# A helical minibinder against ComN

## The starting interface

The starting design was a 63-residue minibinder modelled against competence protein ComN from Bacillaceae. All structures and binding outcomes here were computed, and none was measured in an experiment.

Target sequence: MEKHPAELYRHHVRPFMKSKLEEFMILGYDHVSEQELWTYLLKKKWKSKEKLMIYKMVSDIMSVRAGEFMNFAAVESYKAPNWFGSEEGTKMLEELL

Starting binder sequence: STVMELADALIKVVKDPGLTKRDKRRVLRAFKKFAEEQASLLTEEEKEEIEKLYAEILREVNQ

Co-folded model of the target and the binder:
Amino acid sequence: MEKHPAELYRHHVRPFMKSKLEEFMILGYDHVSEQELWTYLLKKKWKSKEKLMIYKMVSDIMSVRAGEFMNFAAVESYKAPNWFGSEEGTKMLEELL
Amino acid sequence: STVMELADALIKVVKDPGLTKRDKRRVLRAFKKFAEEQASLLTEEEKEEIEKLYAEILREVNQ
Repeated sequence: MEKHPAELYRHHVRPFMKSKLEEFMILGYDHVSEQELWTYLLKKKWKSKEKLMIYKMVSDIMSVRAGEFMNFAAVESYKAPNWFGSEEGTKMLEELL
Repeated sequence: STVMELADALIKVVKDPGLTKRDKRRVLRAFKKFAEEQASLLTEEEKEEIEKLYAEILREVNQ
């Protein structure tokens, strides 16, 4: 079984992964790991196992918005109770919609 | 080298209309920091080429 094509360039794009994580920290999302962001990209942006170009990966990383990432993380945890599944989280989500 | 491969890729990144100027400036900052961290692995020729590419990209971003 072959690895996801993006793994070939993980080292090349790591500086930009770190830059995005710093952006999340500035915006107040300081518990996001590099692996969590990498998993998001693999599942959301790079689902296909087609060949990826370095420039496209960099563009995709830089275009990640904290809100979209956090929404994805919340949905992925939906199978078990989480903050959005709590009374408080549900009320906040309803107010934002 | 990894640094040179990234430099070549960044020429295309900064032309991506889906990125804001702020995103493109952040790309350049991350690249510059990385290139400085790797400076001991670069020849003087490579350093000169990187500086030339960086200046070209920065001008394009600031247009």

The binder laid two of its three helices across a largely helical face of ComN. Helix 1 ran from target His12, past Phe16, to Tyr55 and Val58. The following loop met target Ser59, Met62 and Ser63. Helix 2 covered target Pro15, Phe16, Val58 and Met62 and formed salt bridges with target Glu23 and Arg65.

Each round made substitutions in the binder and was compared with the baseline, the best design up to that point.

## Helix 1, the loop and their surroundings

Round 1 combined Glu5→Ala and Val13→Lys. Glu5 had hydrogen-bonded to target His12, and Val13 had rested against target Tyr55 and Val58. When introduced together, the substitutions severely impaired predicted binding. No reliable pose emerged. Burying a lysine charge in a nonpolar patch was a plausible cause, although the lost hydrogen bond may have contributed.

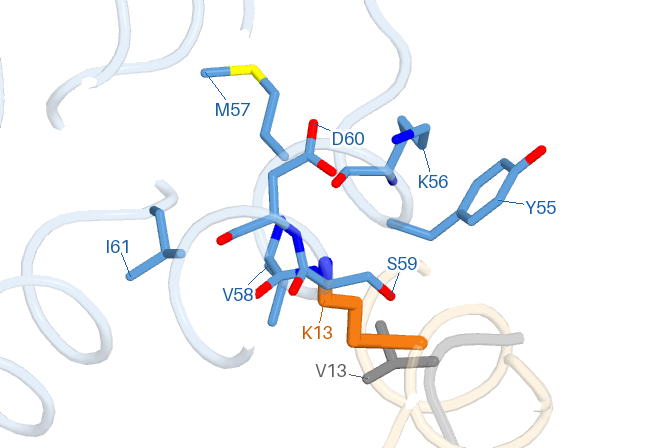
Val13→Lys laid onto the earlier pose near target Tyr55 and Val58, with the old side chain gray, the new one orange and target residues blue. Only one of the repeated predictions is pictured each time, with dashes for its possible hydrogen bonds; the description keeps to bonds found in a majority of the models.

Round 2 tried Ser40→Asp at a helix 2 position with no lasting target contact. Grafting it onto the baseline left the modelled grip essentially unchanged. The aspartate also stayed clear of ComN, which probably explained why its charge mattered little.

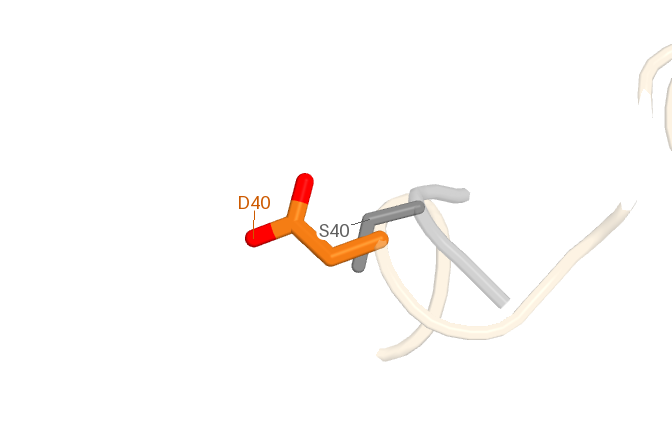
Ser40→Asp, with no target residue close enough to be drawn.

Round 3 paired Leu6→Ile with Phe31→Asn. Leu6 had lain against target His12 and Phe16, while Phe31 had only grazed Phe16. Under this pair, predicted affinity fell sharply, and the binder could not be placed with confidence. Replacing an aromatic ring with a small polar group may have disturbed the binder's own packing, but this round did not separate the two changes.

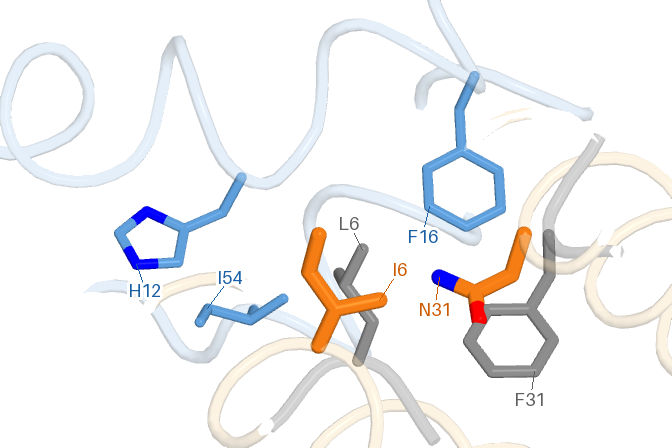
Leu6→Ile and Phe31→Asn near target His12, Phe16 and Ile54.

Round 4 made Lys12→Trp, where the lysine had leaned on target Tyr55. In this binder, the substitution had no appreciable effect on predicted binding. Tryptophan met the same tyrosine, apparently offering little beyond what the lysine's hydrocarbon stem supplied.

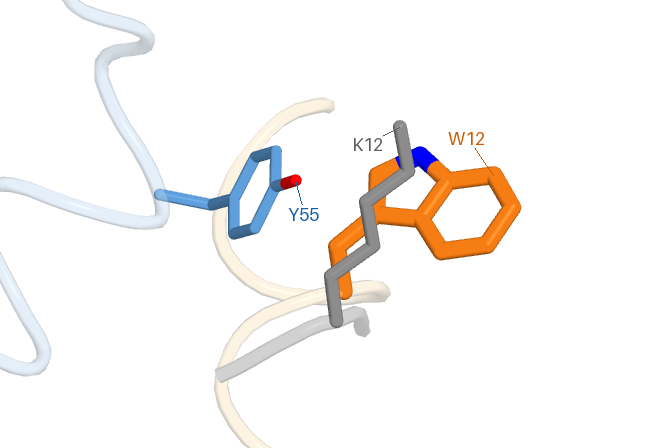
Lys12→Trp beside target Tyr55.

Round 5 combined Leu19→Phe in the loop with Phe34→Leu in helix 2. Leu19 had touched target Ser59, Met62 and Ser63, and Phe34 had covered target Pro15. Adding both to the baseline greatly loosened its computed grip and left no dependable pose. Crowding at the loop or poorer cover of the proline could each have been responsible.

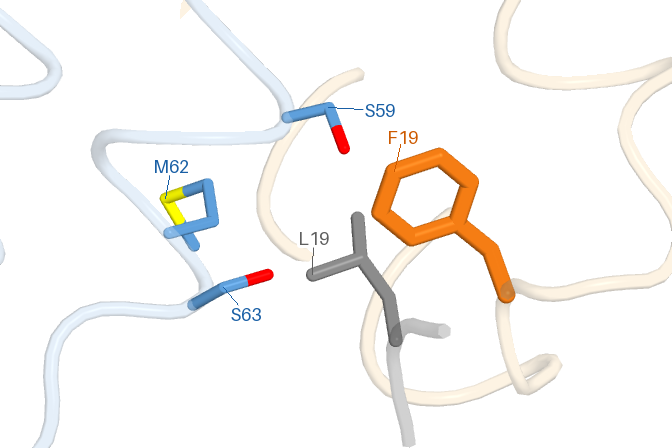
Leu19→Phe near target Ser59, Met62 and Ser63.

## The central patch and its polar borders

Round 6 tested Val27→Phe in helix 2, where valine had sat against target Phe16, Val58 and Met62. Under this substitution, predicted affinity held steady. The ring kept those partners and binder Leu6 reached target Ile54, but binder Glu5 lost target His12 and binder Ala9 lost Ile54. The binder seemed to accommodate the bulk by trading contacts.

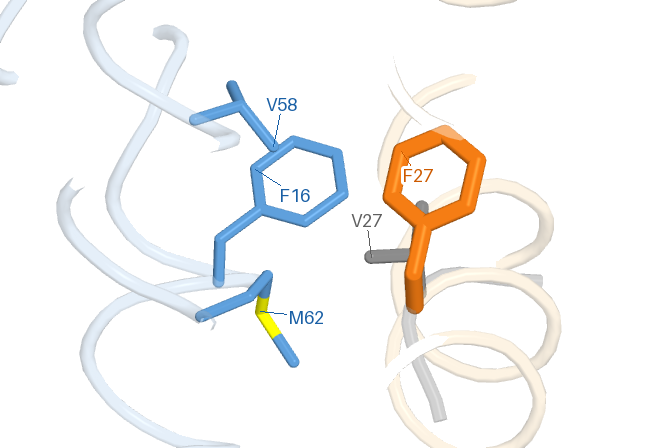
Val27→Phe among target Phe16, Val58 and Met62.

Round 7 placed Val27→Trp against the same hydrophobic patch. Once introduced, it badly impaired predicted binding, and no trustworthy pose remained. The larger indole probably exceeded the room that the interface could make.

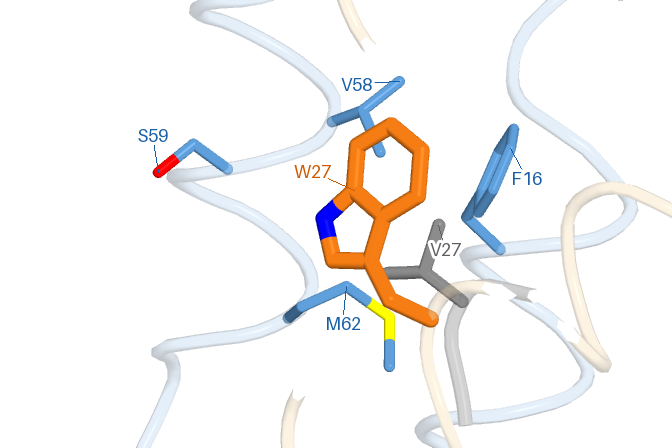
Val27→Trp near target Phe16, Val58, Ser59 and Met62.

Round 8 brought Glu5→Ile and Asp23→Glu. Glu5 had both touched and hydrogen-bonded to target His12, and Asp23 had formed a salt bridge with target Arg65. Grafting the pair onto the baseline improved its predicted grip, and both were carried forward. Ile5 lay against His12 without the hydrogen bond, binder Glu23 kept the bridge, and binder Ala9 lost target Ile54. Nonpolar cover of the histidine may have helped, as may glutamate's greater reach and preference for helices, but neither was tested alone.

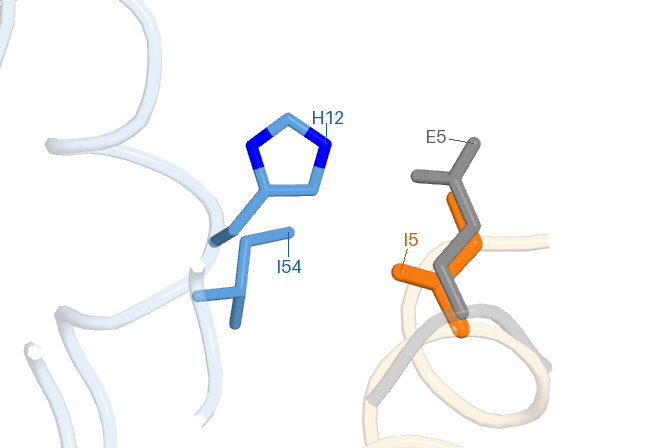
Glu5→Ile near target His12 and Ile54.

Round 9 made Arg26→Tyr in helix 2, where arginine had lain along target Glu23 and paired with its charge. With tyrosine there, computed affinity dropped steeply. The ring only brushed target Ser19 and Glu23, and binder Leu6 lost target His12. A rigid, neutral side chain apparently could not replace the long, positively charged one.

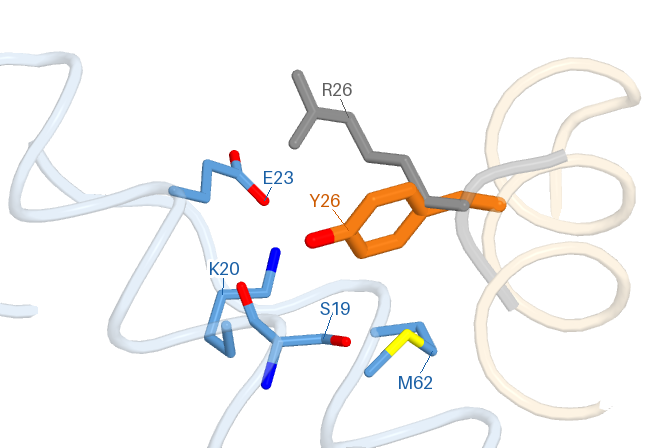
Arg26→Tyr near target Ser19, Lys20, Glu23 and Met62.

Round 10 combined Leu6→Ile, at the contact with target His12 and Phe16, and Lys12→Phe, at target Tyr55. Together they had no clear effect on predicted binding. Both positions kept their partners, and binder Ala9 regained target Ile54. Isoleucine's tolerance here suggested that Phe31→Asn had been the more damaging change in round 3.

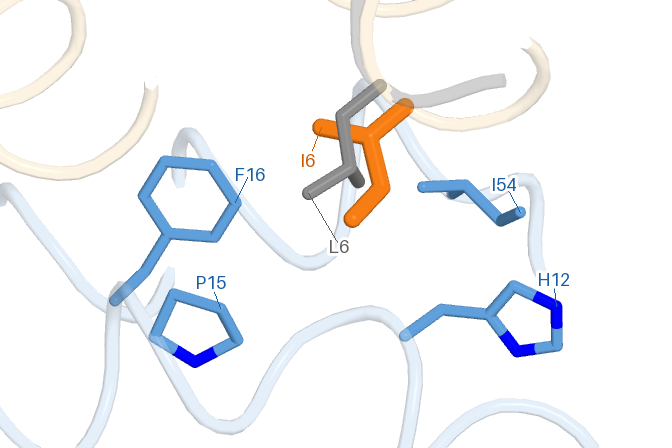
Leu6→Ile near target His12, Pro15, Phe16 and Ile54.

Round 11 tried Val27→Ala, the valine by then touching target Val58 and Met62. Placing it on the baseline tightened the modelled grip, and it was kept. Alanine contacted target Phe16 and Met62, and binder Glu23 also reached Met62. A small, helix-favoring residue may have let helix 2 settle closer, although the tolerated phenylalanine showed that size was not the whole explanation.

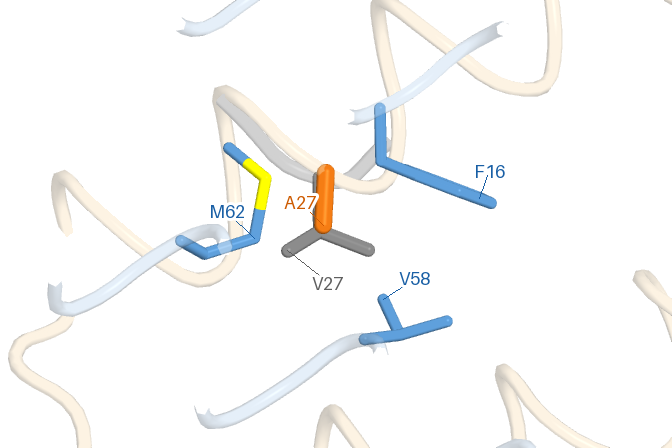
Val27→Ala facing target Phe16, Val58 and Met62.

## Contacts around target His12, Glu23 and Met62

Round 12 paired Thr2→Asn with Leu6→Trp. Both original residues had touched target His12, and Leu6 also met Phe16. Under these substitutions, predicted affinity went far down. Asn2 merely skimmed target His11. Trp6 kept leucine's partners and hydrogen-bonded to the His12 backbone, but binder Ile5 lost that histidine. The bulky ring may have displaced the start of helix 1, though the asparagine's share was unknown.

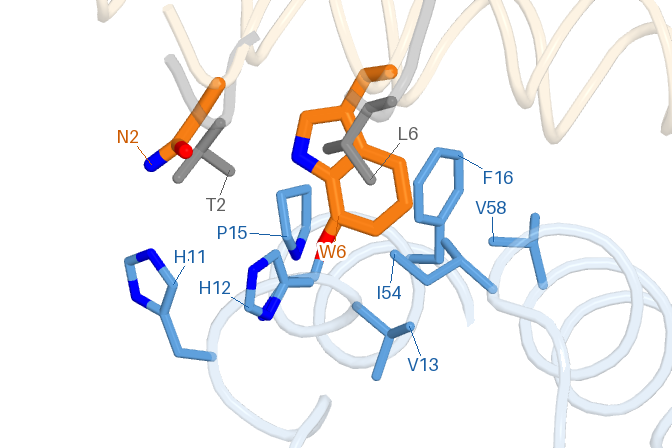
Leu6→Trp and Thr2→Asn near target His11, His12, Pro15 and Phe16.

Round 13 combined Arg26→Leu and Phe34→Val, replacing residues that had rested on target Glu23 and Pro15, respectively. Introduced into the binder, they impaired predicted binding. Leu26 touched target Ser19, Lys20, Glu23 and Met62, and Val34 stayed on Pro15. Binder Arg22 formed a salt bridge with target Glu23, while binder Phe31 lost target Phe16. The new contacts seemingly failed to compensate for removing the arginine, the ring or both.

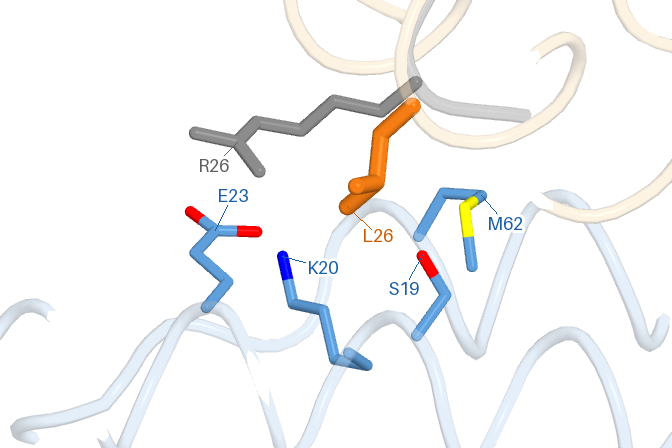
Arg26→Leu near target Ser19, Lys20, Glu23 and Met62.

Round 14 made Glu23→Leu in the binder, where glutamate had lain against target Met62 and Ser63. Grafting it onto the baseline loosened the predicted grip. Leucine kept both partners, but binder Asp16 and Leu19 lost target Ser59. Binder Arg26 no longer lay along target Glu23 and came near the like-charged target Lys20. These knock-on changes probably accounted for the cost.

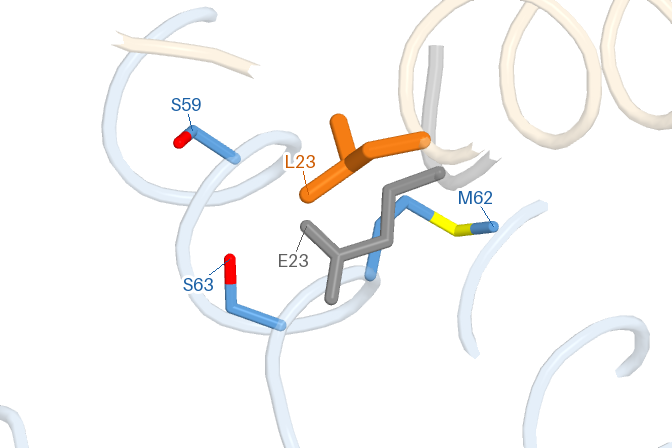
Binder Glu23→Leu near target Ser59, Met62 and Ser63.

Round 15 tested Leu6→Ser, again at the contact with target His12 and Phe16. Under this substitution, expected affinity went down. Serine hydrogen-bonded to the His12 backbone but gave up leucine's packing, suggesting that nonpolar contact was worth more here than an added polar bond.

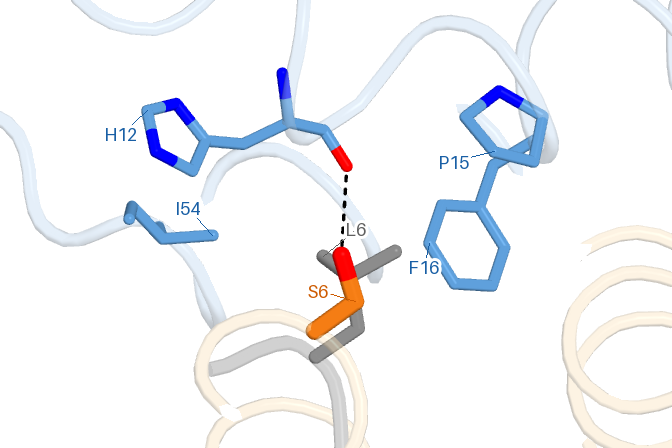
Leu6→Ser near target His12, Pro15, Phe16 and Ile54.

## The target's Tyr55–Ser63 stretch and the binder's scaffold

Round 16 made Val13→Met, where valine had met target Tyr55 and Val58. In this binder it had no real effect on predicted binding. Methionine touched target Ser59 instead, while binder Leu10 gained target Phe16, in what looked like an even exchange.

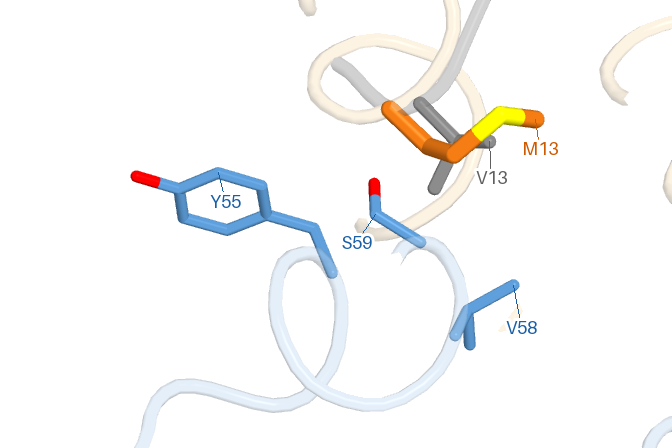
Val13→Met near target Tyr55, Val58 and Ser59.

Round 17 tried binder Glu23→Ala, shortening the side chain that lay on target Met62 and Ser63. Adding it to the baseline left the computed grip about the same. Alanine scarcely reached Met62, but binder Leu19 picked up that contact. Loss of charge alone was therefore unlikely to explain the leucine result in round 14.

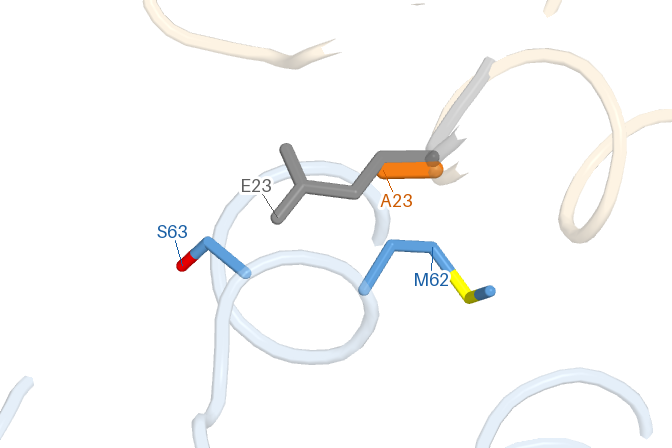
Binder Glu23→Ala beside target Met62 and Ser63.

Round 18 made Ile57→Leu in helix 3, at a position without persistent target contact. With this substitution, predicted affinity went up, and the variant became the baseline. Leu57 also stayed off ComN, although binder Leu10 gained target Phe16. Direct contacts did not explain the result; a shift in the binder's internal packing was one possibility.

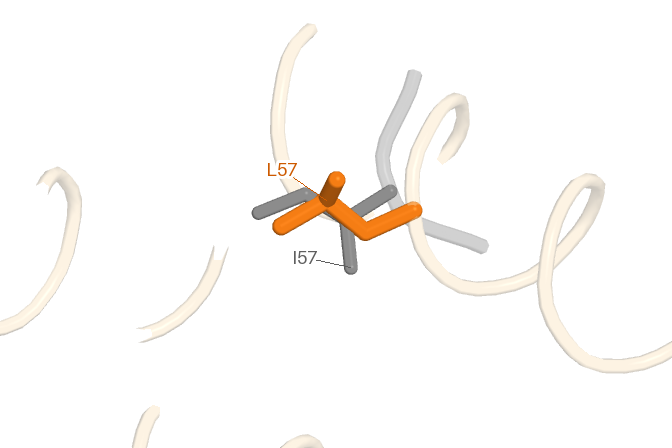
Ile57→Leu, with no target residue near enough to be shown.

Round 19 tested Ala9→Val in helix 1, where alanine had touched target Tyr55. When introduced, it made little difference to predicted binding and was not kept. Valine additionally reached target Ile54, while binder Leu19 lost target Ser63, perhaps cancelling the gain.

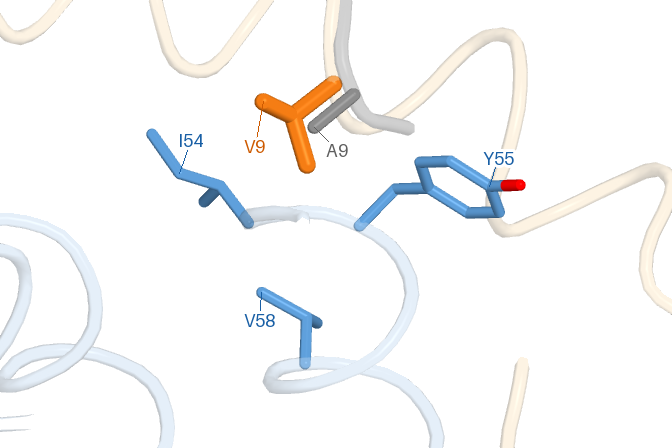
Ala9→Val near target Ile54, Tyr55 and Val58.

## The whole interface

The best design was the round 18 variant, carrying Glu5→Ile, Asp23→Glu, Val27→Ala and Ile57→Leu. It was predicted to bind far better than the starting design, with a confidently modelled interface.

Final binder sequence: STVMILADALIKVVKDPGLTKREKRRALRAFKKFAEEQASLLTEEEKEEIEKLYAELLREVNQ

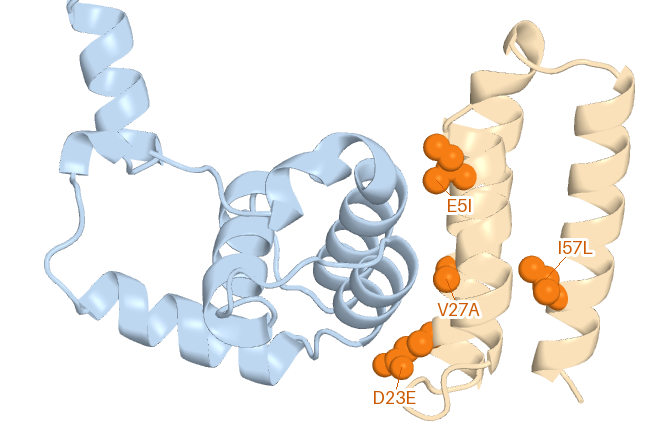
The final complex, with ComN pale blue, the binder pale orange and side chains that differ from the start shown as orange spheres.

The predictions favored a closely fitted nonpolar center, with binder Leu6, Leu10, Ala27, Ala30 and Phe31 around target Phe16. Position 6 suited leucine or isoleucine, and position 27 did best with alanine. Hydrophobic residues extended this surface: binder Ile5 on target His12, Val13 on target Tyr55 and Val58, and Phe34 on target Pro15. Behind the interface, leucine was preferred to isoleucine at binder position 57.

At the polar rim, the clearest preference was for binder Arg26 opposite target Glu23. The final model also paired binder Asp16 with target Ser59, binder Lys33 with target Glu22, and binder Glu23 with target Arg65, although alanine served about as well as that binder glutamate. Binder positions 9, 12 and 40 tolerated the replacements tried.

The predictions argued against tryptophan at binder position 27, tyrosine at 26, serine at 6 and leucine at 23. Lys13, Asn31, Trp6, Phe19 and smaller residues at 34 were also suspect, but only on the evidence of paired substitutions.